The target is a halobacterial output domain-containing protein from Natrialbaceae.

Target sequence: MSKTARERLTPIDGAEDRPVYVDDREETYHTWYDTAAYEPVSTALVVAVASIRGVDVEDLERVSRYVDPDALNALVRHWDERDEREGRGRRTISFPFGGCAVTVYADGEIVIDPT

Starting nanobody sequence: QVQLVESGGALVQPGGSLRLSCAASGFISSISSMRWYRQAPGKEREWVAAIRRGTGRTTYEDSVKGRFTISRDDARNTVYLQMNSLKPEDTAVYYCAARLGPVGNTVVIWDDPDHWGQGTQVTVSS

Here is the predicted structure of the unmutated complex.
Amino acid sequence: MSKTARERLTPIDGAEDRPVYVDDREETYHTWYDTAAYEPVSTALVVAVASIRGVDVEDLERVSRYVDPDALNALVRHWDERDEREGRGRRTISFPFGGCAVTVYADGEIVIDPT
Amino acid sequence: QVQLVESGGALVQPGGSLRLSCAASGFISSISSMRWYRQAPGKEREWVAAIRRGTGRTTYEDSVKGRFTISRDDARNTVYLQMNSLKPEDTAVYYCAARLGPVGNTVVIWDDPDHWGQGTQVTVSS
Repeated sequence: MSKTARERLTPIDGAEDRPVYVDDREETYHTWYDTAAYEPVSTALVVAVASIRGVDVEDLERVSRYVDPDALNALVRHWDERDEREGRGRRTISFPFGGCAVTVYADGEIVIDPT
Repeated sequence: QVQLVESGGALVQPGGSLRLSCAASGFISSISSMRWYRQAPGKEREWVAAIRRGTGRTTYEDSVKGRFTISRDDARNTVYLQMNSLKPEDTAVYYCAARLGPVGNTVVIWDDPDHWGQGTQVTVSS
């Protein structure tokens, strides 16, 4: 995915705890988890979905109903630890959560489609 | 797992019209959106238009708004790009692309969620 596509994103209002951006072309929401800081991707996506939905995190159903959060975090950590360039940036895991379609990219991007 | 085949590229005069087609086959239930891109010689590939599978909503690059229309025929699993008022700067190879996503309530892993056709050449020249 080119850097030009990311540069077309605009920030959404009220997402100060975690920056969330909208892509007007795809009508999708985008945020990034910090692979260098070993941030749990499961936490990042829950916070982002809550912001997009305009609800508190505790009002969302548990992510574990759709994907095991420990397995998700371990998979993403595995992708980050590999040095092979061609496998890291393109692989994704997709699942429904919070009324959205969530896609986590190996390069740190989380794409959330509210439809 | 998803195959995309473009057709309809041709040589046309400035001001002319052309309709491109993109037929999708394979595991098409995984497609979340269909898109057109184009690449002129010596330039980076650029996004042109998109249509969302669920809502049917369409979006366009500013330089083609009012001239190009993306549409779909769900019965044929085909997306079209109607190009009117063509200009020499529209000369490019046009690519159809699909973004894959989750299918129903399942967890899906993709090695690459973006699938591309082979491209079709559009040349606008007198």

All structures and outcomes here come from computation, and none has been measured experimentally.

Candidate 1 makes the substitution D112Q in the starting nanobody, the initial reference. D112, in CDR3, forms a salt bridge with target R90. The change is predicted to weaken binding and is dropped. No reliable pose emerges, possibly because a neutral amide cannot replace the charge pairing.

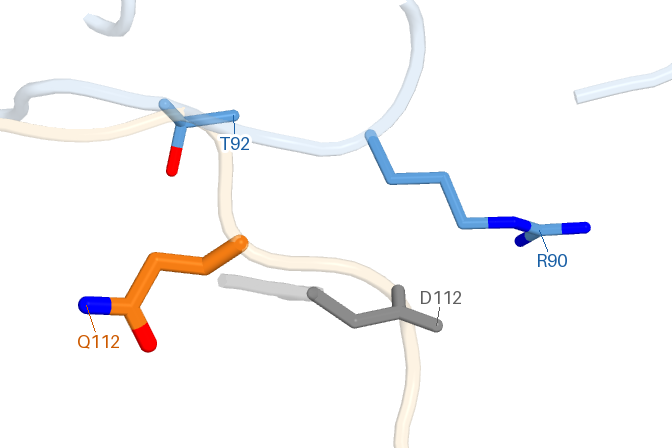
D112Q overlaid on the reference pose, with the old side chain gray, the new one orange, and target R90 and T92 blue. Throughout, dashed lines are the polar contacts of just the one model drawn; the description keeps to bonds found in a majority of the models.

Candidate 2 carries P102I in CDR3, where proline rests against target S94, F95 and A101. It is expected to enhance affinity and becomes the reference. Isoleucine keeps those partners, although binder N105 loses target P96. A larger aliphatic side chain may cover this mostly nonpolar patch better.

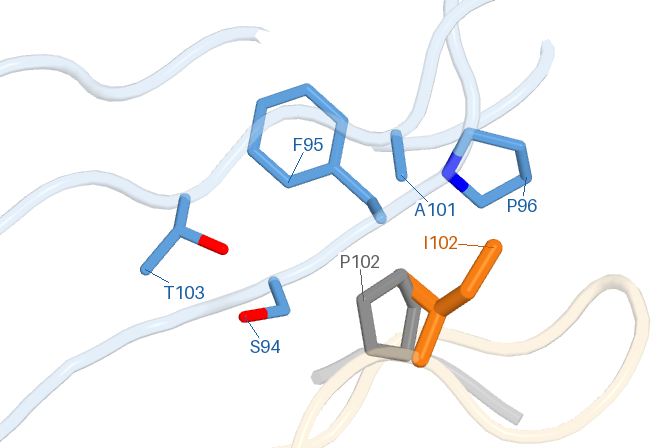
P102I beside target S94, F95, P96 and A101.

Candidate 3 introduces V107P at a CDR3 valine touching target I93. Binding is predicted to strengthen, so the substitution is kept. Proline contacts target Y66, V67, I93 and F95. Binder T55, I102 and N105 gain target T115, P96 and Y66, respectively, while binder I109 loses target W79. The ring probably fits this hydrophobic cluster and stiffens the loop.

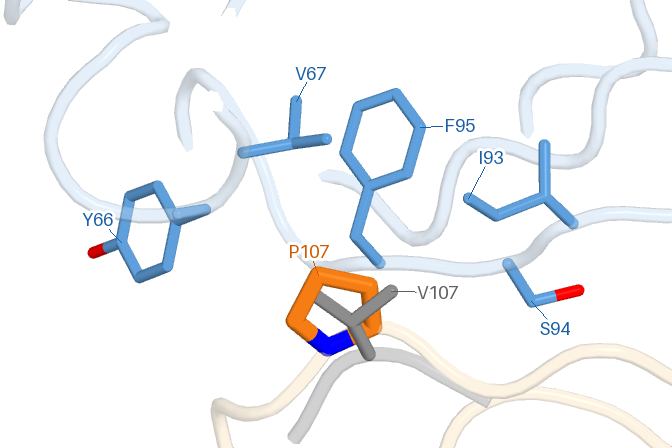
V107P among target Y66, V67, I93 and F95.

Candidate 4 tests G104L, at a CDR3 glycine that only grazes target P96. A large reduction in affinity is expected, and the reference stands. The binder cannot be placed reliably; the loop may need a backbone shape that glycine adopts most easily.

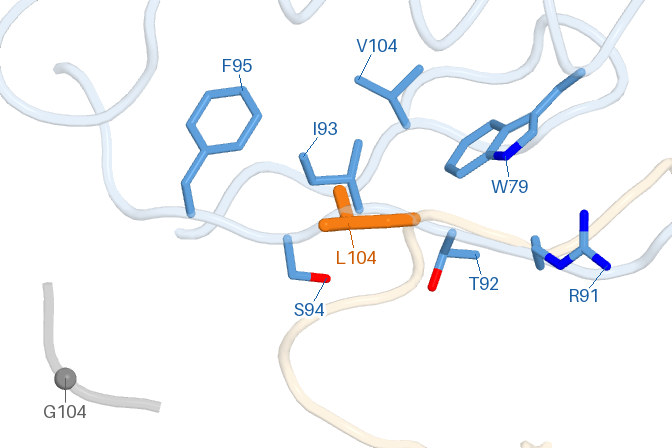
G104L overlaid on the reference pose, with target W79, I93, S94 and F95.

Candidate 5 combines I109S/D111W in CDR3. I109 lies against target I93, and D111 shares a backbone hydrogen bond with target R91. The pair is predicted to weaken binding greatly and is discarded. Its pose is uncertain. Lost hydrophobic packing or added bulk could each be responsible.

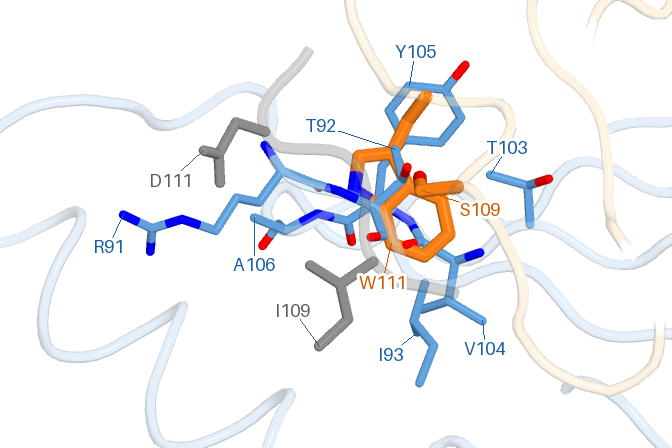
I109S/D111W overlaid on the reference pose, with target R91, T92, I93 and Y105.

Candidate 6 is R57S/R99A. In CDR2, R57 forms a salt bridge with target E27; in CDR3, R99 brushes target Y105. Affinity is expected to fall sharply, leaving the reference unchanged. No dependable pose is found. Removing two positive charges may matter against this acidic target, but the effects are not separated.

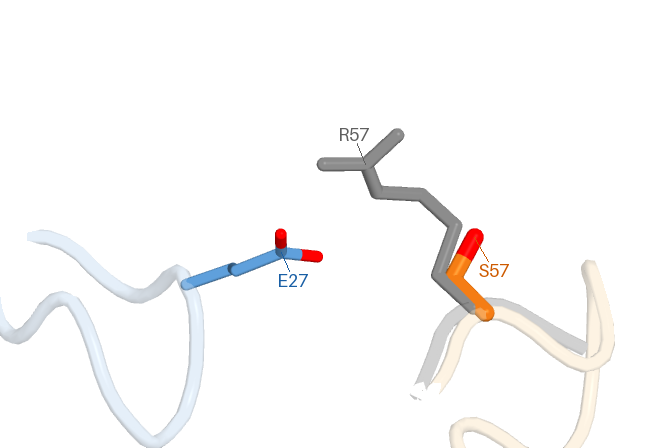
R57S overlaid on the reference pose, near target E27.

Candidate 7 makes D112Y, replacing the aspartate that lies against target R90 and pairs with its charge. This is predicted to weaken binding, so aspartate stays. Tyrosine still touches R90 without the salt bridge, and binder T55, D111 and P113 lose contacts. Together with D112Q, this suggests that the negative charge matters.

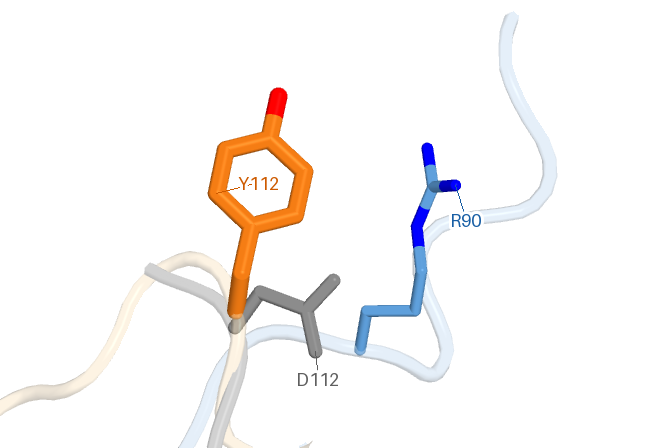
D112Y next to target R90.

Candidate 8 carries V108K. This CDR3 valine sits against target S94, and their backbones share a hydrogen bond. The substitution is expected to reduce affinity markedly and is set aside. The pose is unresolved; a long, charged side chain may support strand pairing less well than β-branched valine.

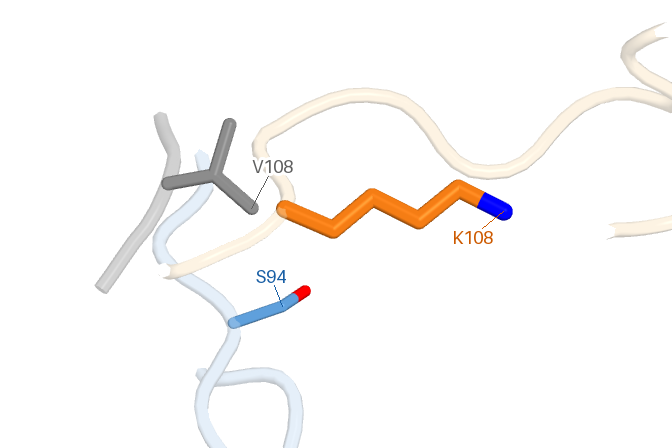
V108K beside target S94.

Candidate 9 introduces W110P, where the CDR3 backbone hydrogen-bonds to that of target T92. Much weaker binding is predicted, and tryptophan remains. No trustworthy pose results. Proline lacks an amide hydrogen and restricts the backbone, which probably disrupts pairing with the target strand.

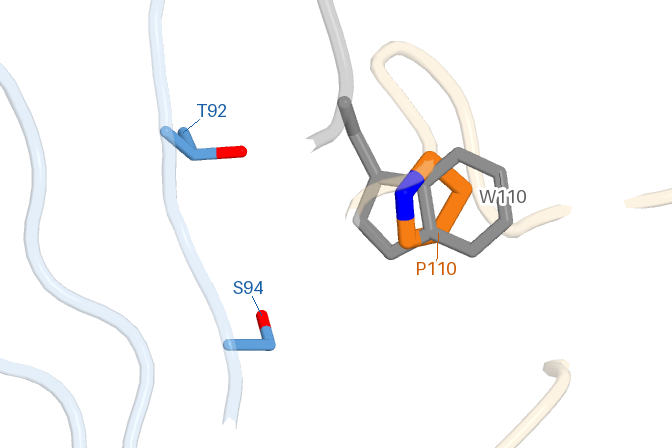
W110P near target T92 and S94.

Candidate 10 pairs V108A/I109L, at residues that contact target S94 and I93, respectively. The combination is expected to reduce affinity severely and is not kept. The binder's placement is uncertain. Both changes remove β-branching, which may favor an extended backbone here, though neither is tested alone.

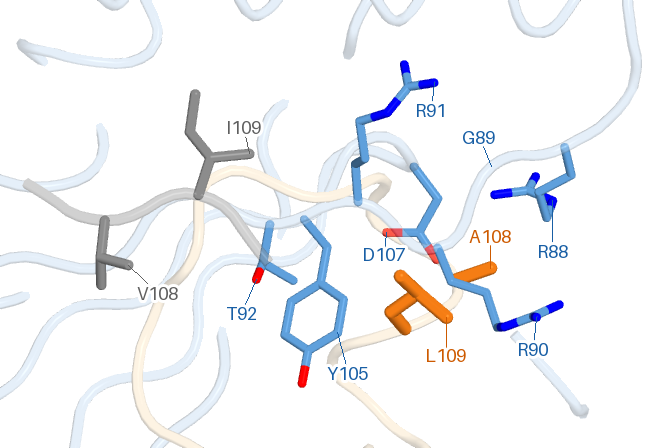
V108A/I109L overlaid on the reference pose, with target R90, R91, T92 and Y105.

Candidate 11 is R52K/D111N. In CDR2, R52 touches target E27, forms a salt bridge with target D113, and hydrogen-bonds to target T115 and the E26 backbone. Binder D111 has its backbone bond to target R91. The pair is predicted to strengthen binding and enters the reference. K52 keeps the salt bridge and bonds to the backbones of both E26 and E27, while N111 hydrogen-bonds to R91. Either adjustment could account for the gain.

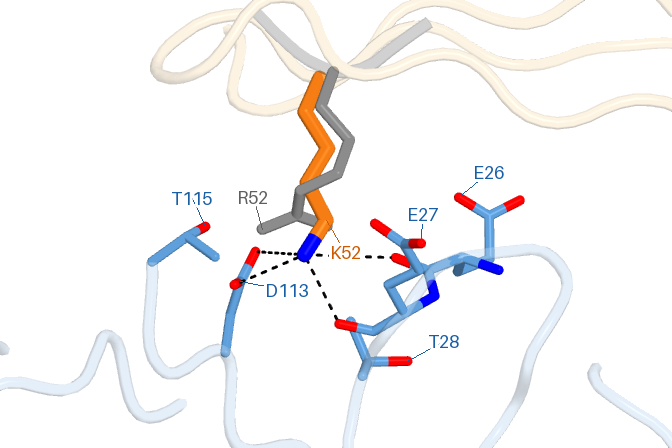
R52K among target E26, E27, D113 and T115.

Candidate 12 combines K52S/D112Y. K52 engages target E26, E27 and D113, and binder D112 pairs with target R90. A steep loss of affinity is expected, so the reference holds. The pose shifts: S52 has no lasting contact, Y112 only skims target G89, and binder P113 loses target Y105. Losing both salt bridges is a plausible cause.

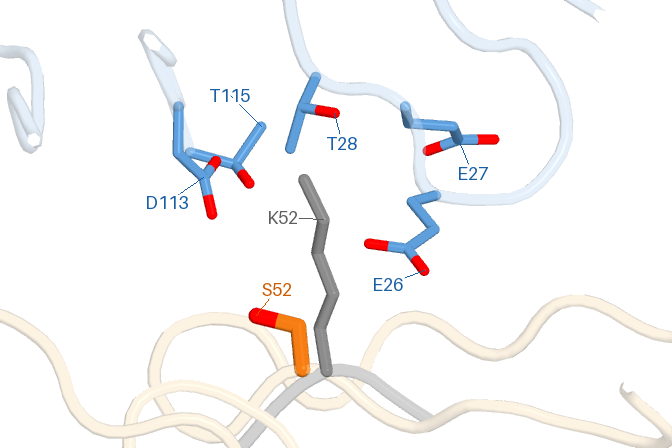
K52S with target E26, E27, D113 and T115.

Candidate 13 tests G104F/P107W. G104 lightly touches target P96, and binder P107 nestles against target V67 and I93. The pair is predicted to weaken binding substantially and is dropped. No reliable pose is obtained. Two aromatic side chains may crowd the site or distort a loop shaped by glycine and proline.

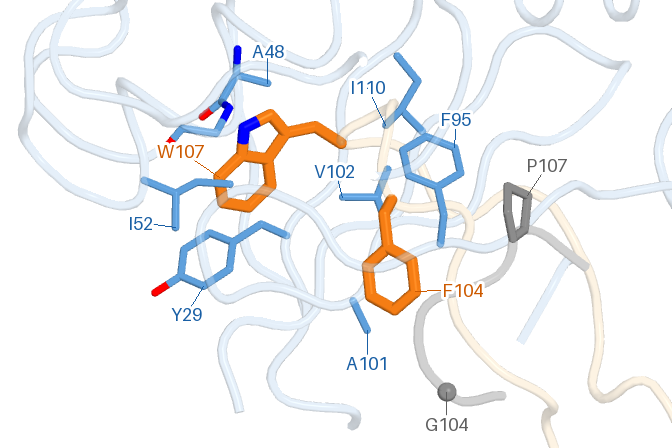
G104F/P107W overlaid on the reference pose, with target Y29, F95, A101 and V102.

Candidate 14 makes R99F/N111D, at residues hydrogen-bonded to target Y105 and R91, respectively. Expected affinity drops greatly, and neither change is retained. The pose is undetermined. Earlier references tolerate D111, so suspicion falls on R99F, although it is not isolated.

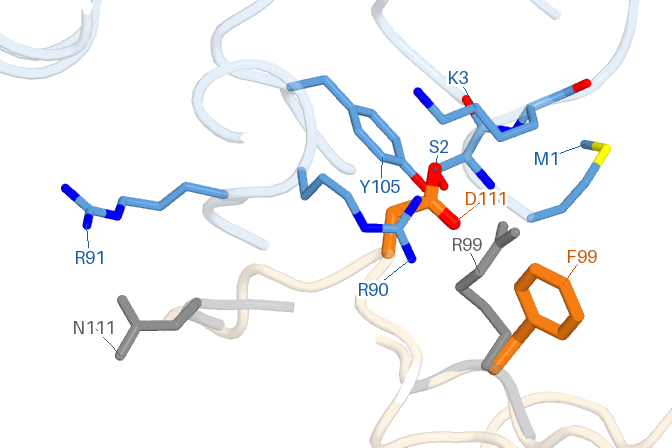
R99F/N111D overlaid on the reference pose, with target M1, R90, R91 and Y105.

Candidate 15 carries G101H, at a CDR3 glycine in marginal contact with target S94. Binding is predicted to be far weaker, so glycine stays. Histidine reaches target A101 and D113, but binder N105 and V108 lose their packing against target P96 and S94. The added bulk may displace the rest of the loop.

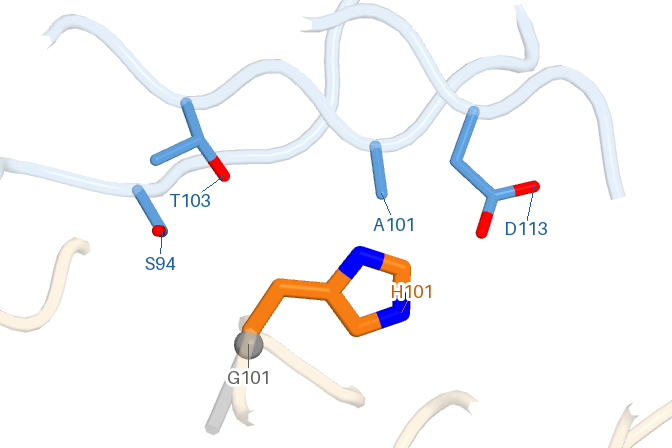
G101H beside target S94, A101 and D113.

Candidate 16 introduces G104V at the glycine that grazes target P96. It is expected to reduce affinity strongly and is discarded. Valine finds no stable partner, binder N105 loses target P96, and binder N111 loses its hydrogen bond to target R91. As with leucine and phenylalanine, a side chain here may upset the loop's shape.

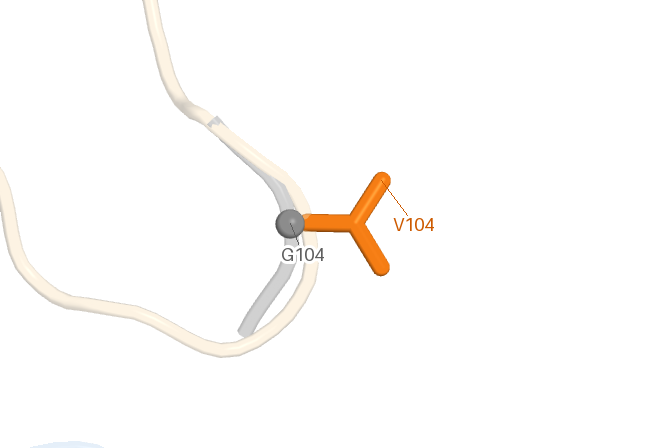
G104V, with no target residue close enough to draw.

Candidate 17 makes R57S alone, replacing the arginine that lies along target E27 and pairs with its charge. The substitution is predicted to strengthen binding and is kept. Serine hydrogen-bonds to E27, while binder K52 and N111 lose hydrogen bonds to target E26 and R91. These contacts do not readily explain the gain. The result points to R99A as the liability in candidate 6, though the background differs.

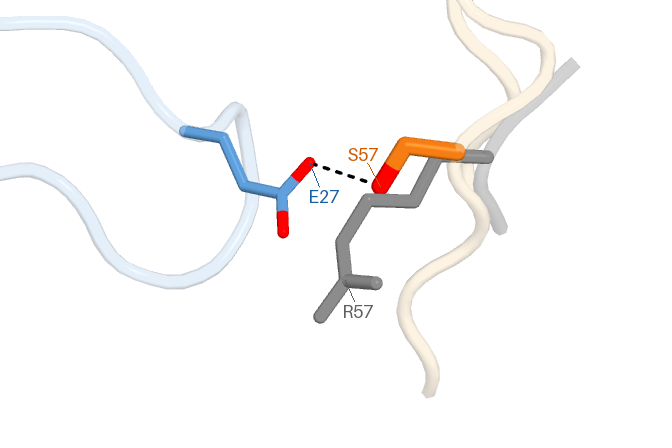
R57S next to target E27.

The best design carries R52K/R57S/P102I/V107P/D111N. It is predicted to bind much more strongly than the starting nanobody, with a confidently modelled interface.

Final sequence: QVQLVESGGALVQPGGSLRLSCAASGFISSISSMRWYRQAPGKEREWVAAIKRGTGSTTYEDSVKGRFTISRDDARNTVYLQMNSLKPEDTAVYYCAARLGIVGNTPVIWNDPDHWGQGTQVTVSS

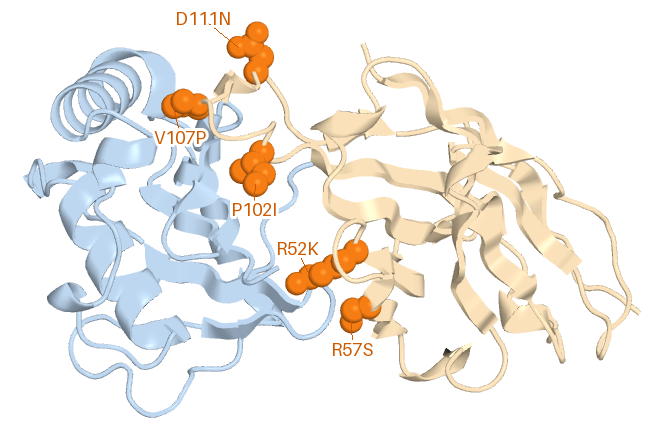
The final complex, with the target pale blue, the binder pale orange, and side chains that differ from the start as orange spheres.

The predictions favor a binder whose CDR3 pairs with the target strand, through backbone hydrogen bonds from binder V108 and W110 to target S94 and T92. Nonpolar side chains surround this pairing: isoleucine at 102 against target F95, P96 and A101, proline at 107 against target Y66, V67, I93 and F95, and isoleucine at 109 against target W79 and I93.

The acidic part of the site favors polar partners. Binder R35 and K52 form salt bridges with target E26 and D113, and a small serine at 57 suffices for target E27. Nearby, binder W47 and T59 hold target R25. Aspartate is preferred to glutamine or tyrosine at binder 112, although its bridge to target R90 is not among the final contacts, and arginine at 99 appears worth keeping on evidence from paired substitutions.

The predictions argue against replacing binder G101 or G104 with larger residues, placing lysine at 108 or proline at 110, and removing β-branching from 108 and 109 together.